User: My target is flavodoxin from Picosynechococcus sp.: SKIGLFFGTQTGNTEELAQAIQAAFGGSDIVELFDVAEVDIEALRDFDQLIIGCPTWNVGELQSDWEALYDDLDDVDFSGKTIAYFGAGDQVGYADNFQDAMGVLEEKITSLGGKTVGQWPTAGYDHSESKAERDGKFVGLAIDEDNQPELTAERIQAWVAQLKPAFGL

My starting design is a 63-residue minibinder: QDRLAKGFTEEFLLRVLEYLRGKLSEEELEKIVEEFRKLKMKKERRAFFYALYDKYKKYFKFH

The two are predicted to dock like this:
């Protein structure tokens, strides 16, 4: 079965990350990409395995297209679905709100029955607080192109490697 | 169409405008809200938000 990757972006940065993740999984036959600005929220229902990408804007906020559809998520039953998350943020300039958007979405989707996979260690990050942190791990992959761009490729490869078995690949 | 516009609401706009409080006058902020209220379709409202972000980009941080 195919993985659905849904991302929100204005600058294209999160779309580029989504494309890198797709490539790491093995291409479009395995991961299909959806920009949430361009699709009906009902498309989420079509996938038993999901990847959700959302950068943290400003001080702990969702990217605007995710914000605009946030309440519409209530119309989707995530029971039986396995969901991995990734986010983009600035652990230095926004140390108290690092990856908050990823955490907010994970909390929401989990409340609707989703099962989170792909938790990621906090080792190697200099943030102070994050809504994405549960028991010493991020709920998903934390990307920081502002401060650690050289680590992005290896983080994606390692994260995808752990996700393949979680998605039955 | 009104259901689709629901997500880009005046309430959401007011939260965004808090990043501009103290940077723009109250009169400027009121004019932004007044112009937004003229828009009914989701696509128009979304474009308004994105134009606002671009115009005042130094007061917003996008990752």
């Amino acid at each position: 079965s195919k993985i659905g990757l849904f991302f929100g972006t204005q600058t294209g940065n999160t779309e580029e990350l989504a494309q890198a993740i797709q490539a790491a999984f093995g291409g479009s036959d395995i991961v299909e990409l959806f920009d949430v600005a361009e699709v009906d929220i009902e498309a989420l229902r079509d996938f038993d395995q999901l990847i959700i990408g959302c950068p943290t804007w400003n001080v702990g906020e969702l990217q605007s297209d995710w914000e605009a559809l946030y309440d519409d998520l209530d119309d989707v039953d995530f029971s039986g679905k396995t969901i991995a998350y990734f986010g983009a943020g600035d652990q230095v300039g926004y140390a108290d709100n690092f990856q908050d958007a990823m955490g907010v979405l994970e909390e929401k989707i989990t409340s609707l029955g989703g099962k989170t996979v792909g938790q990621w260690p906090t080792a190697g990050y200099d943030h102070s607080e994050s809504k994405a942190e549960r028991d010493g791990k991020f709920v998903g992959l934390a990307i920081d192109e502002d401060n650690q761009p050289e680590l992005t490729a290896e983080r994606i490869q390692a994260w995808v490697a752990q996700l393949k078995p979680a998605f039955g690949l | 169409q009104d259901r689709l516009a629901k997500g880009f609401t005046e309430e959401f706009l007011l939260r965004v405008l808090e990043y501009l409080r103290g940077k723009l006058s109250e009169e400027e902020l009121e004019k932004i809200v007044e112009e937004f209220r003229k828009l009914k379709m989701k696509k128009e409202r979304r474009a308004f938000f994105y134009a606002l972000y671009d115009k005042y980009k130094k007061y917003f941080k996008f990752h």

How does it sit on the target?

Model: Every structure and binding outcome here is computed, and none is measured. The binder's first helix lays Phe12, Arg15 and Tyr19 along target Asn58, Glu61, Ser64 and Glu67. Its third helix brings Tyr50 to target Gln10 and Asp65, and Tyr53 to target Trp57. Its tail, Phe60 to His63, lies against the target loops carrying Trp57 and Tyr94.

User: Give a verdict on Phe8Leu: tighter, looser, or same binding?

Model: Much looser, by prediction. Binder Phe8, in a loop, rests against target Ala68, and with leucine no reliable bound arrangement emerges. The larger ring may help seat this end, so it stays.

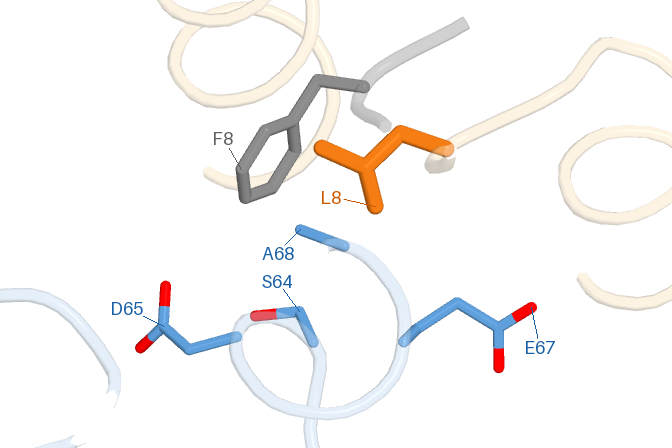
Phe8Leu near target Ser64, Asp65 and Ala68, with the old side chain gray, the new one orange and target residues blue. Throughout, dashed lines are the polar contacts of just the one model drawn; the text follows the consensus of the predictions, so the two can differ.

User: Would His63Pro help or hurt the interaction?

Model: It is predicted to help slightly, and joins the working design. The binder's last residue gives up a hydrogen bond to target Thr56's backbone and contact with Asp90 and Tyr94. Proline stays against target Thr56, Ala88 and Gly89 and adds Trp57, while binder Lys61 gains a salt bridge to target Asp90. A compact ring may leave room for that pairing.

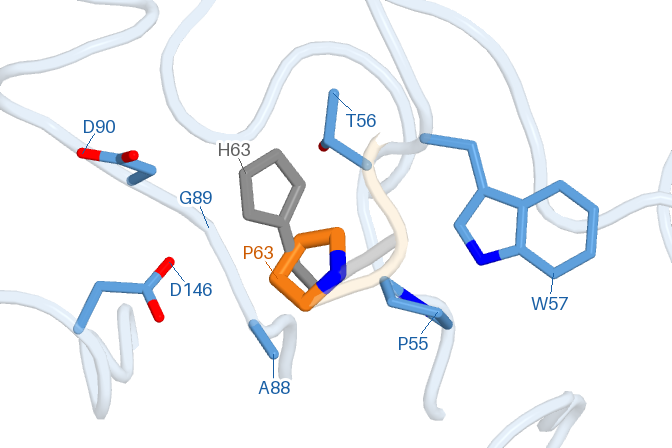
His63Pro among target Thr56, Trp57, Ala88, Gly89 and Asp90.

User: Is Tyr53Gln an improvement or a regression over the working design?

Model: A predicted improvement, so it is carried forward. On the third helix, glutamine keeps tyrosine's contact with target Trp57 but drops Ser64, and binder Tyr50 settles against target Asp65 while losing hydrogen bonds to Gln63 and Ser64. A slimmer polar side chain seems to fit better here.

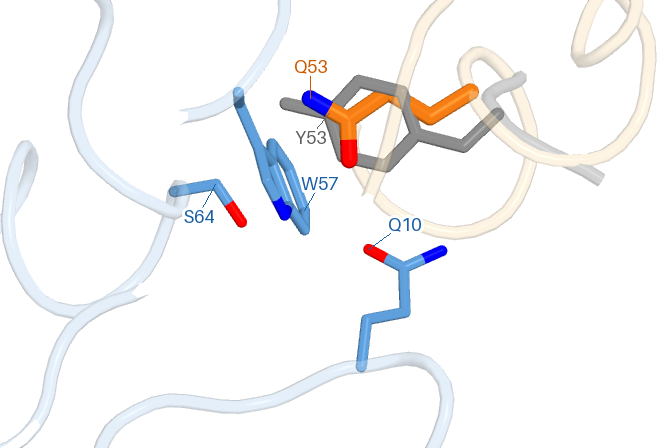
Tyr53Gln beside target Gln10, Trp57 and Ser64.

User: Can you tell me whether Phe62Leu improves or worsens binding?

Model: It worsens predicted binding. In the tail, leucine still touches target Trp57 but loses Thr11, and binder Tyr19 lets go of target Glu61. An aromatic ring probably suits the tryptophan better, and Phe62 stays.

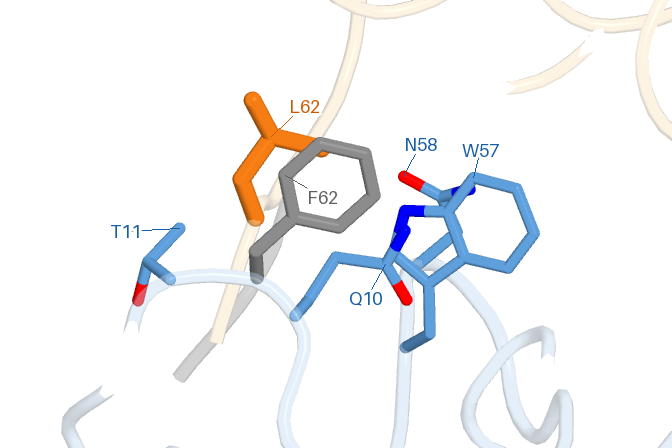
Phe62Leu with target Thr11, Trp57 and Asn58.

User: I only have budget for mutants that improve binding. Does Phe12Gln/Tyr50Ser qualify?

Model: It doesn't; predicted binding drops sharply. Binder Phe12 covers target Ser64 and Glu67, while binder Tyr50 touches target Gln10 and hydrogen-bonds to Asp65. The mutant cannot be placed with confidence. Losing both rings may remove too much contact surface, but neither mutation can be blamed alone.

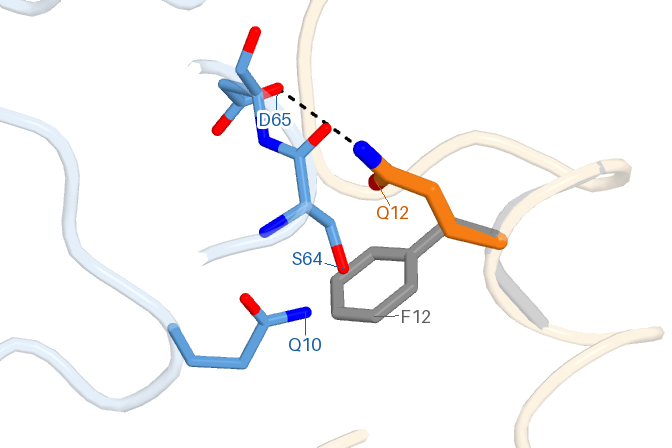
Phe12Gln, with the old binder overlaid on the new pose, near target Gln10, Ser64 and Asp65.

User: What is the verdict on Tyr19Leu: tighter, looser, or the same?

Model: Far looser, as modelled. From the first helix, tyrosine hydrogen-bonds to target Glu61 and the backbone of Val59. Leucine can make neither bond and only touches target Asn58, which suggests this spot needs a polar group. Tyr19 stays.

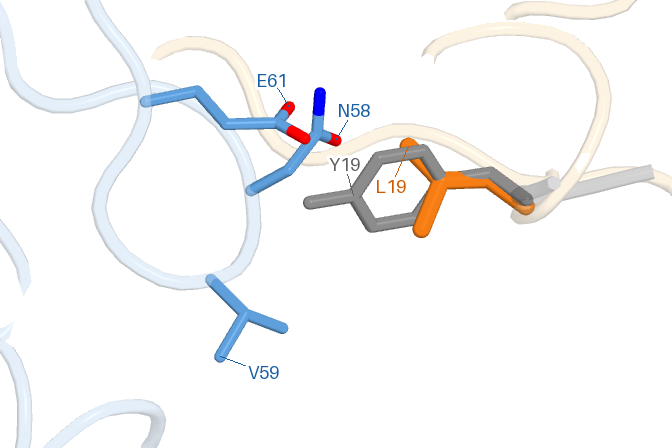
Tyr19Leu facing target Asn58, Val59 and Glu61.

User: Would Phe12His/Tyr19Val help or hurt?

Model: It is expected to hurt, so neither mutation is kept. Histidine preserves the contacts with target Ser64 and Glu67, whereas valine loses the hydrogen bonds to target Val59 and Glu61. That echoes Tyr19Leu, though the pair does not isolate the cause.

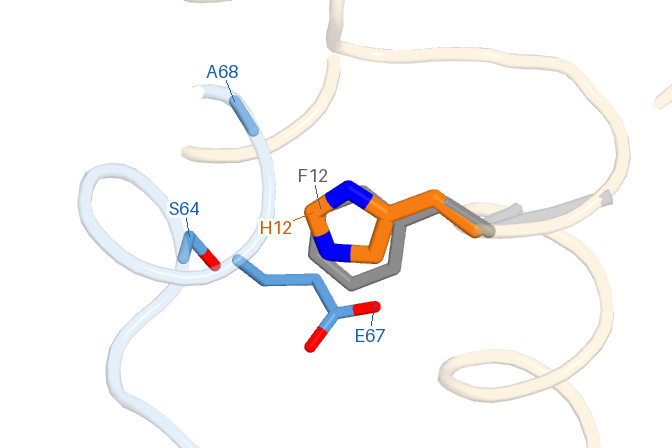
Phe12His beside target Ser64, Glu67 and Ala68.

User: Is Arg15Lys/Tyr19His an improvement or a regression?

Model: A predicted regression, and it is dropped. On the first helix, lysine keeps arginine's salt bridge to target Glu67. Histidine still hydrogen-bonds to target Glu61 but loses Val59, and binder Phe60 leaves target Asn58. Either mutation could be responsible; keeping the bond to Glu61 is not enough here.

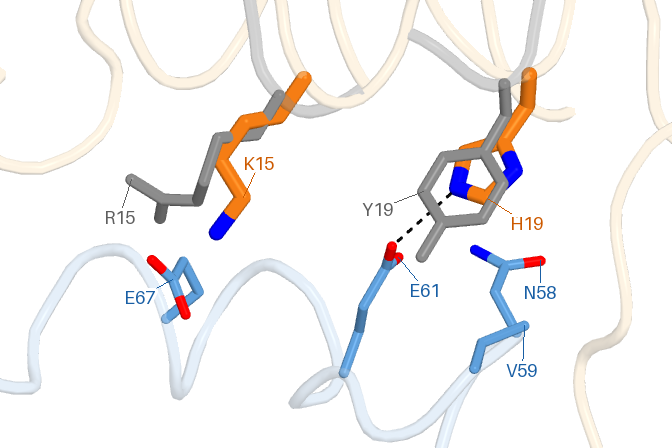
Arg15Lys/Tyr19His with target Asn58, Val59, Glu61 and Glu67.

User: Does Phe12Met/Val16Arg improve or worsen binding?

Model: It greatly improves predicted binding, and both mutations enter the working design. Methionine takes over the contacts with target Ser64 and Glu67. Binder Val16, also on the first helix, has no lasting target contact, but arginine there forms salt bridges with target Glu61 and Glu67. A positive charge between these carboxylates plausibly explains the gain, although methionine's share cannot be separated.

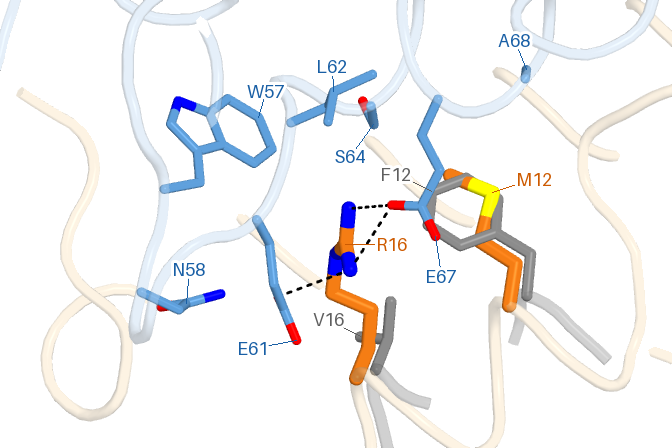
Phe12Met/Val16Arg near target Glu61, Ser64 and Glu67.

User: Does Gln53Tyr/Pro63His qualify for my budget?

Model: It doesn't; computed binding falls steeply. Both starting residues return. Tyrosine trades glutamine's current hydrogen bond to target Gln10 for one to Ser64, and histidine regains its bond to target Thr56. Meanwhile, binder Tyr19 and Tyr50 lose bonds to target Val59 and Gln10, respectively. The outcome agrees with the earlier single mutations, and suggests that local gains can cost contacts elsewhere.

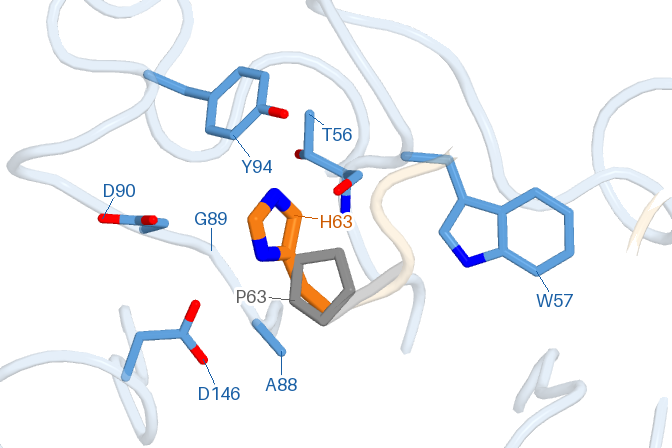
Pro63His among target Thr56, Trp57, Asp90 and Tyr94.

User: Give a verdict on Arg16Lys: tighter, looser, or the same?

Model: Looser in the prediction, so arginine stays. Lysine still pairs with target Glu61 and Glu67, though binder Phe8 slips off target Ser64. The contacts do not clearly explain the loss; arginine's broader charged group may span the glutamates better.

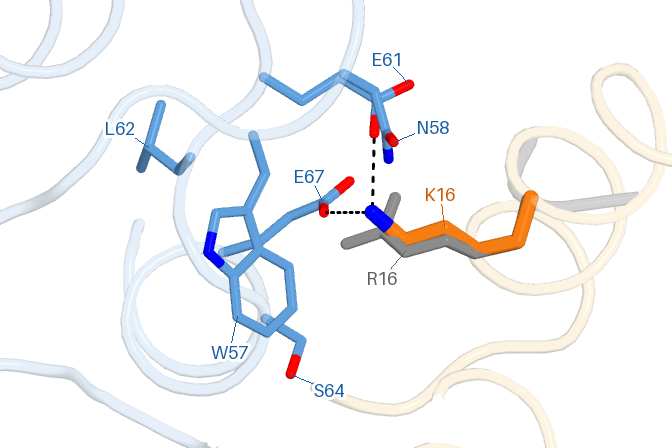
Arg16Lys with target Glu61, Ser64 and Glu67.

User: Would Gln53Phe help or hurt?

Model: Hurt, according to the prediction. Phenylalanine touches target Gln10, Trp57 and Ser64 but cannot make glutamine's hydrogen bond to Gln10, and binder Tyr50 loses its backbone bond to that residue too. Both aromatics trail glutamine here, perhaps because of their bulk. Gln53 stays.

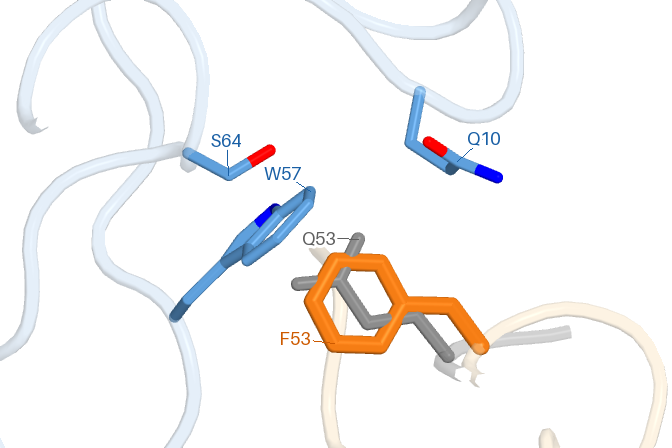
Gln53Phe beside target Gln10, Trp57 and Ser64.

User: Is Phe62Val an improvement or a regression?

Model: A large predicted regression, so it is rejected. Valine keeps contact with target Trp57 and even adds Thr11, yet binder Tyr19 loses its bond to target Glu61, as with Phe62Leu. The ring may help hold the wider interface in position.

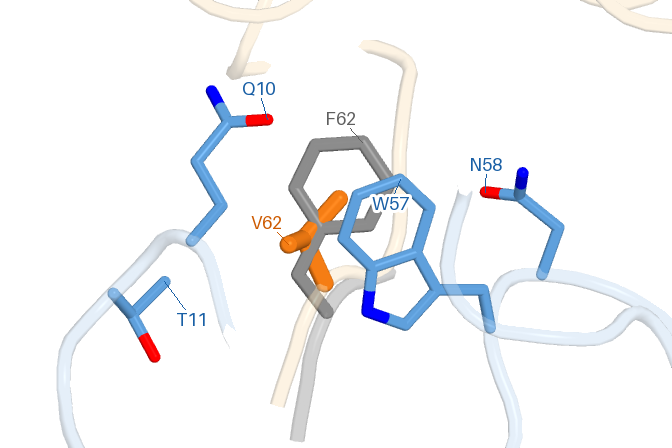
Phe62Val near target Gln10, Thr11 and Trp57.

User: Can you tell me whether Tyr19Asn improves or worsens binding?

Model: Neither; it looks neutral in the prediction, and the working design keeps tyrosine. Asparagine loses the bond to target Val59 but still touches Asn58 and hydrogen-bonds to Glu61. Set beside leucine, this suggests that a well-placed donor matters more than a ring.

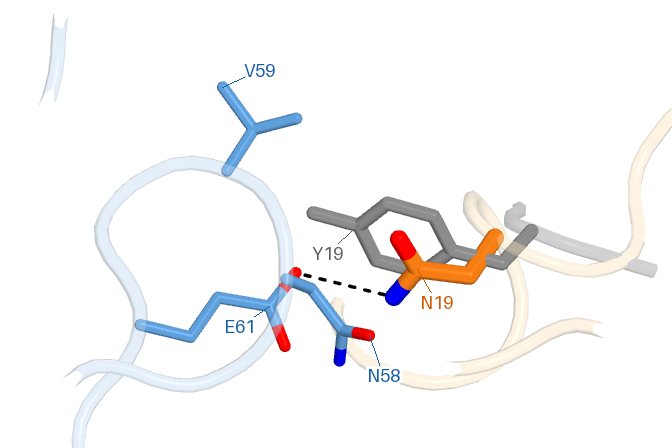
Tyr19Asn facing target Asn58, Val59 and Glu61.

User: On the same budget, does Lys6Tyr/Tyr50Arg qualify?

Model: It doesn't; predicted binding goes down. Binder Lys6, in a loop, only grazes target Ala68, Asp72 and Asp75, and tyrosine there finds no stable partner. Binder Arg50 stays against target Gln10 and forms a salt bridge with Asp65, but binder Phe8 loses target Ser64 and Asp65, and binder Tyr19 loses target Val59. Those losses may outweigh the new bridge, with either mutation possibly at fault.

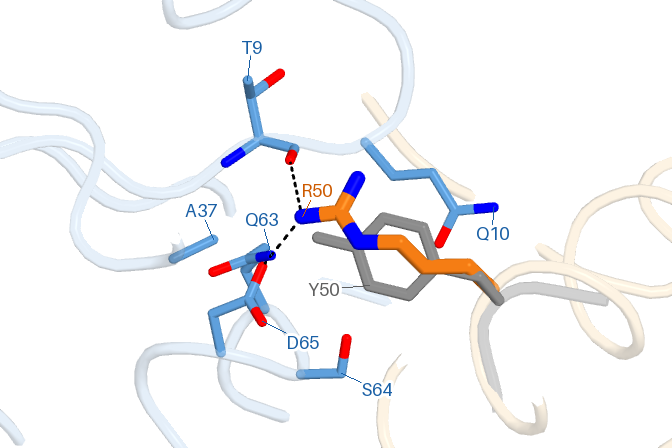
Tyr50Arg among target Thr9, Gln10 and Asp65.

User: Which design comes out best overall?

Model: The one carrying Phe12Met/Val16Arg/Tyr53Gln/His63Pro: QDRLAKGFTEEMLLRRLEYLRGKLSEEELEKIVEEFRKLKMKKERRAFFYALQDKYKKYFKFP

It is predicted to bind far better than the start, with a confidently modelled interface.

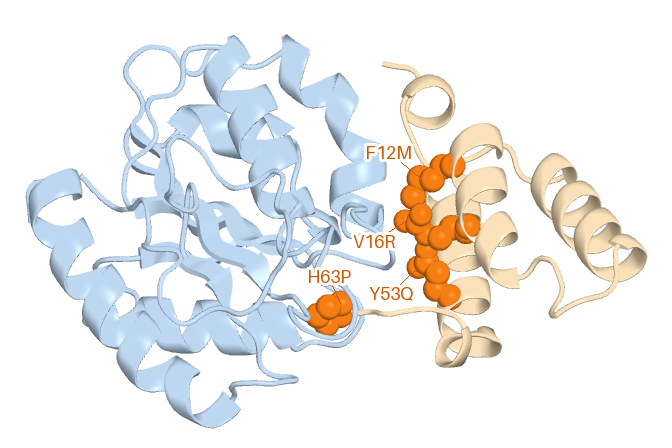
The whole final complex, with the target pale blue, the binder pale orange and side chains that differ from the start as orange spheres.

User: What does this target want from a binder?

Model: The predictions favor positive charge facing its acidic surface: binder Arg15 at target Glu67, and binder Arg16, in preference to lysine, between target Glu61 and Glu67. Methionine serves alongside them at binder position 12. Binder position 19 does best with a suitable hydrogen-bond donor for target Glu61, either tyrosine or asparagine.

Around target Trp57, they favor a binder with slim, polar Gln53, aromatic Phe62 and, slightly, compact Pro63. Binder Phe8 is preferred against target Ala68. Binder Tyr50 and Lys61 also make extensive contacts, though neither is tested alone.

They disfavor smaller aliphatic replacements for the binder's Phe8, Tyr19 and Phe62, and aromatic bulk at position 53.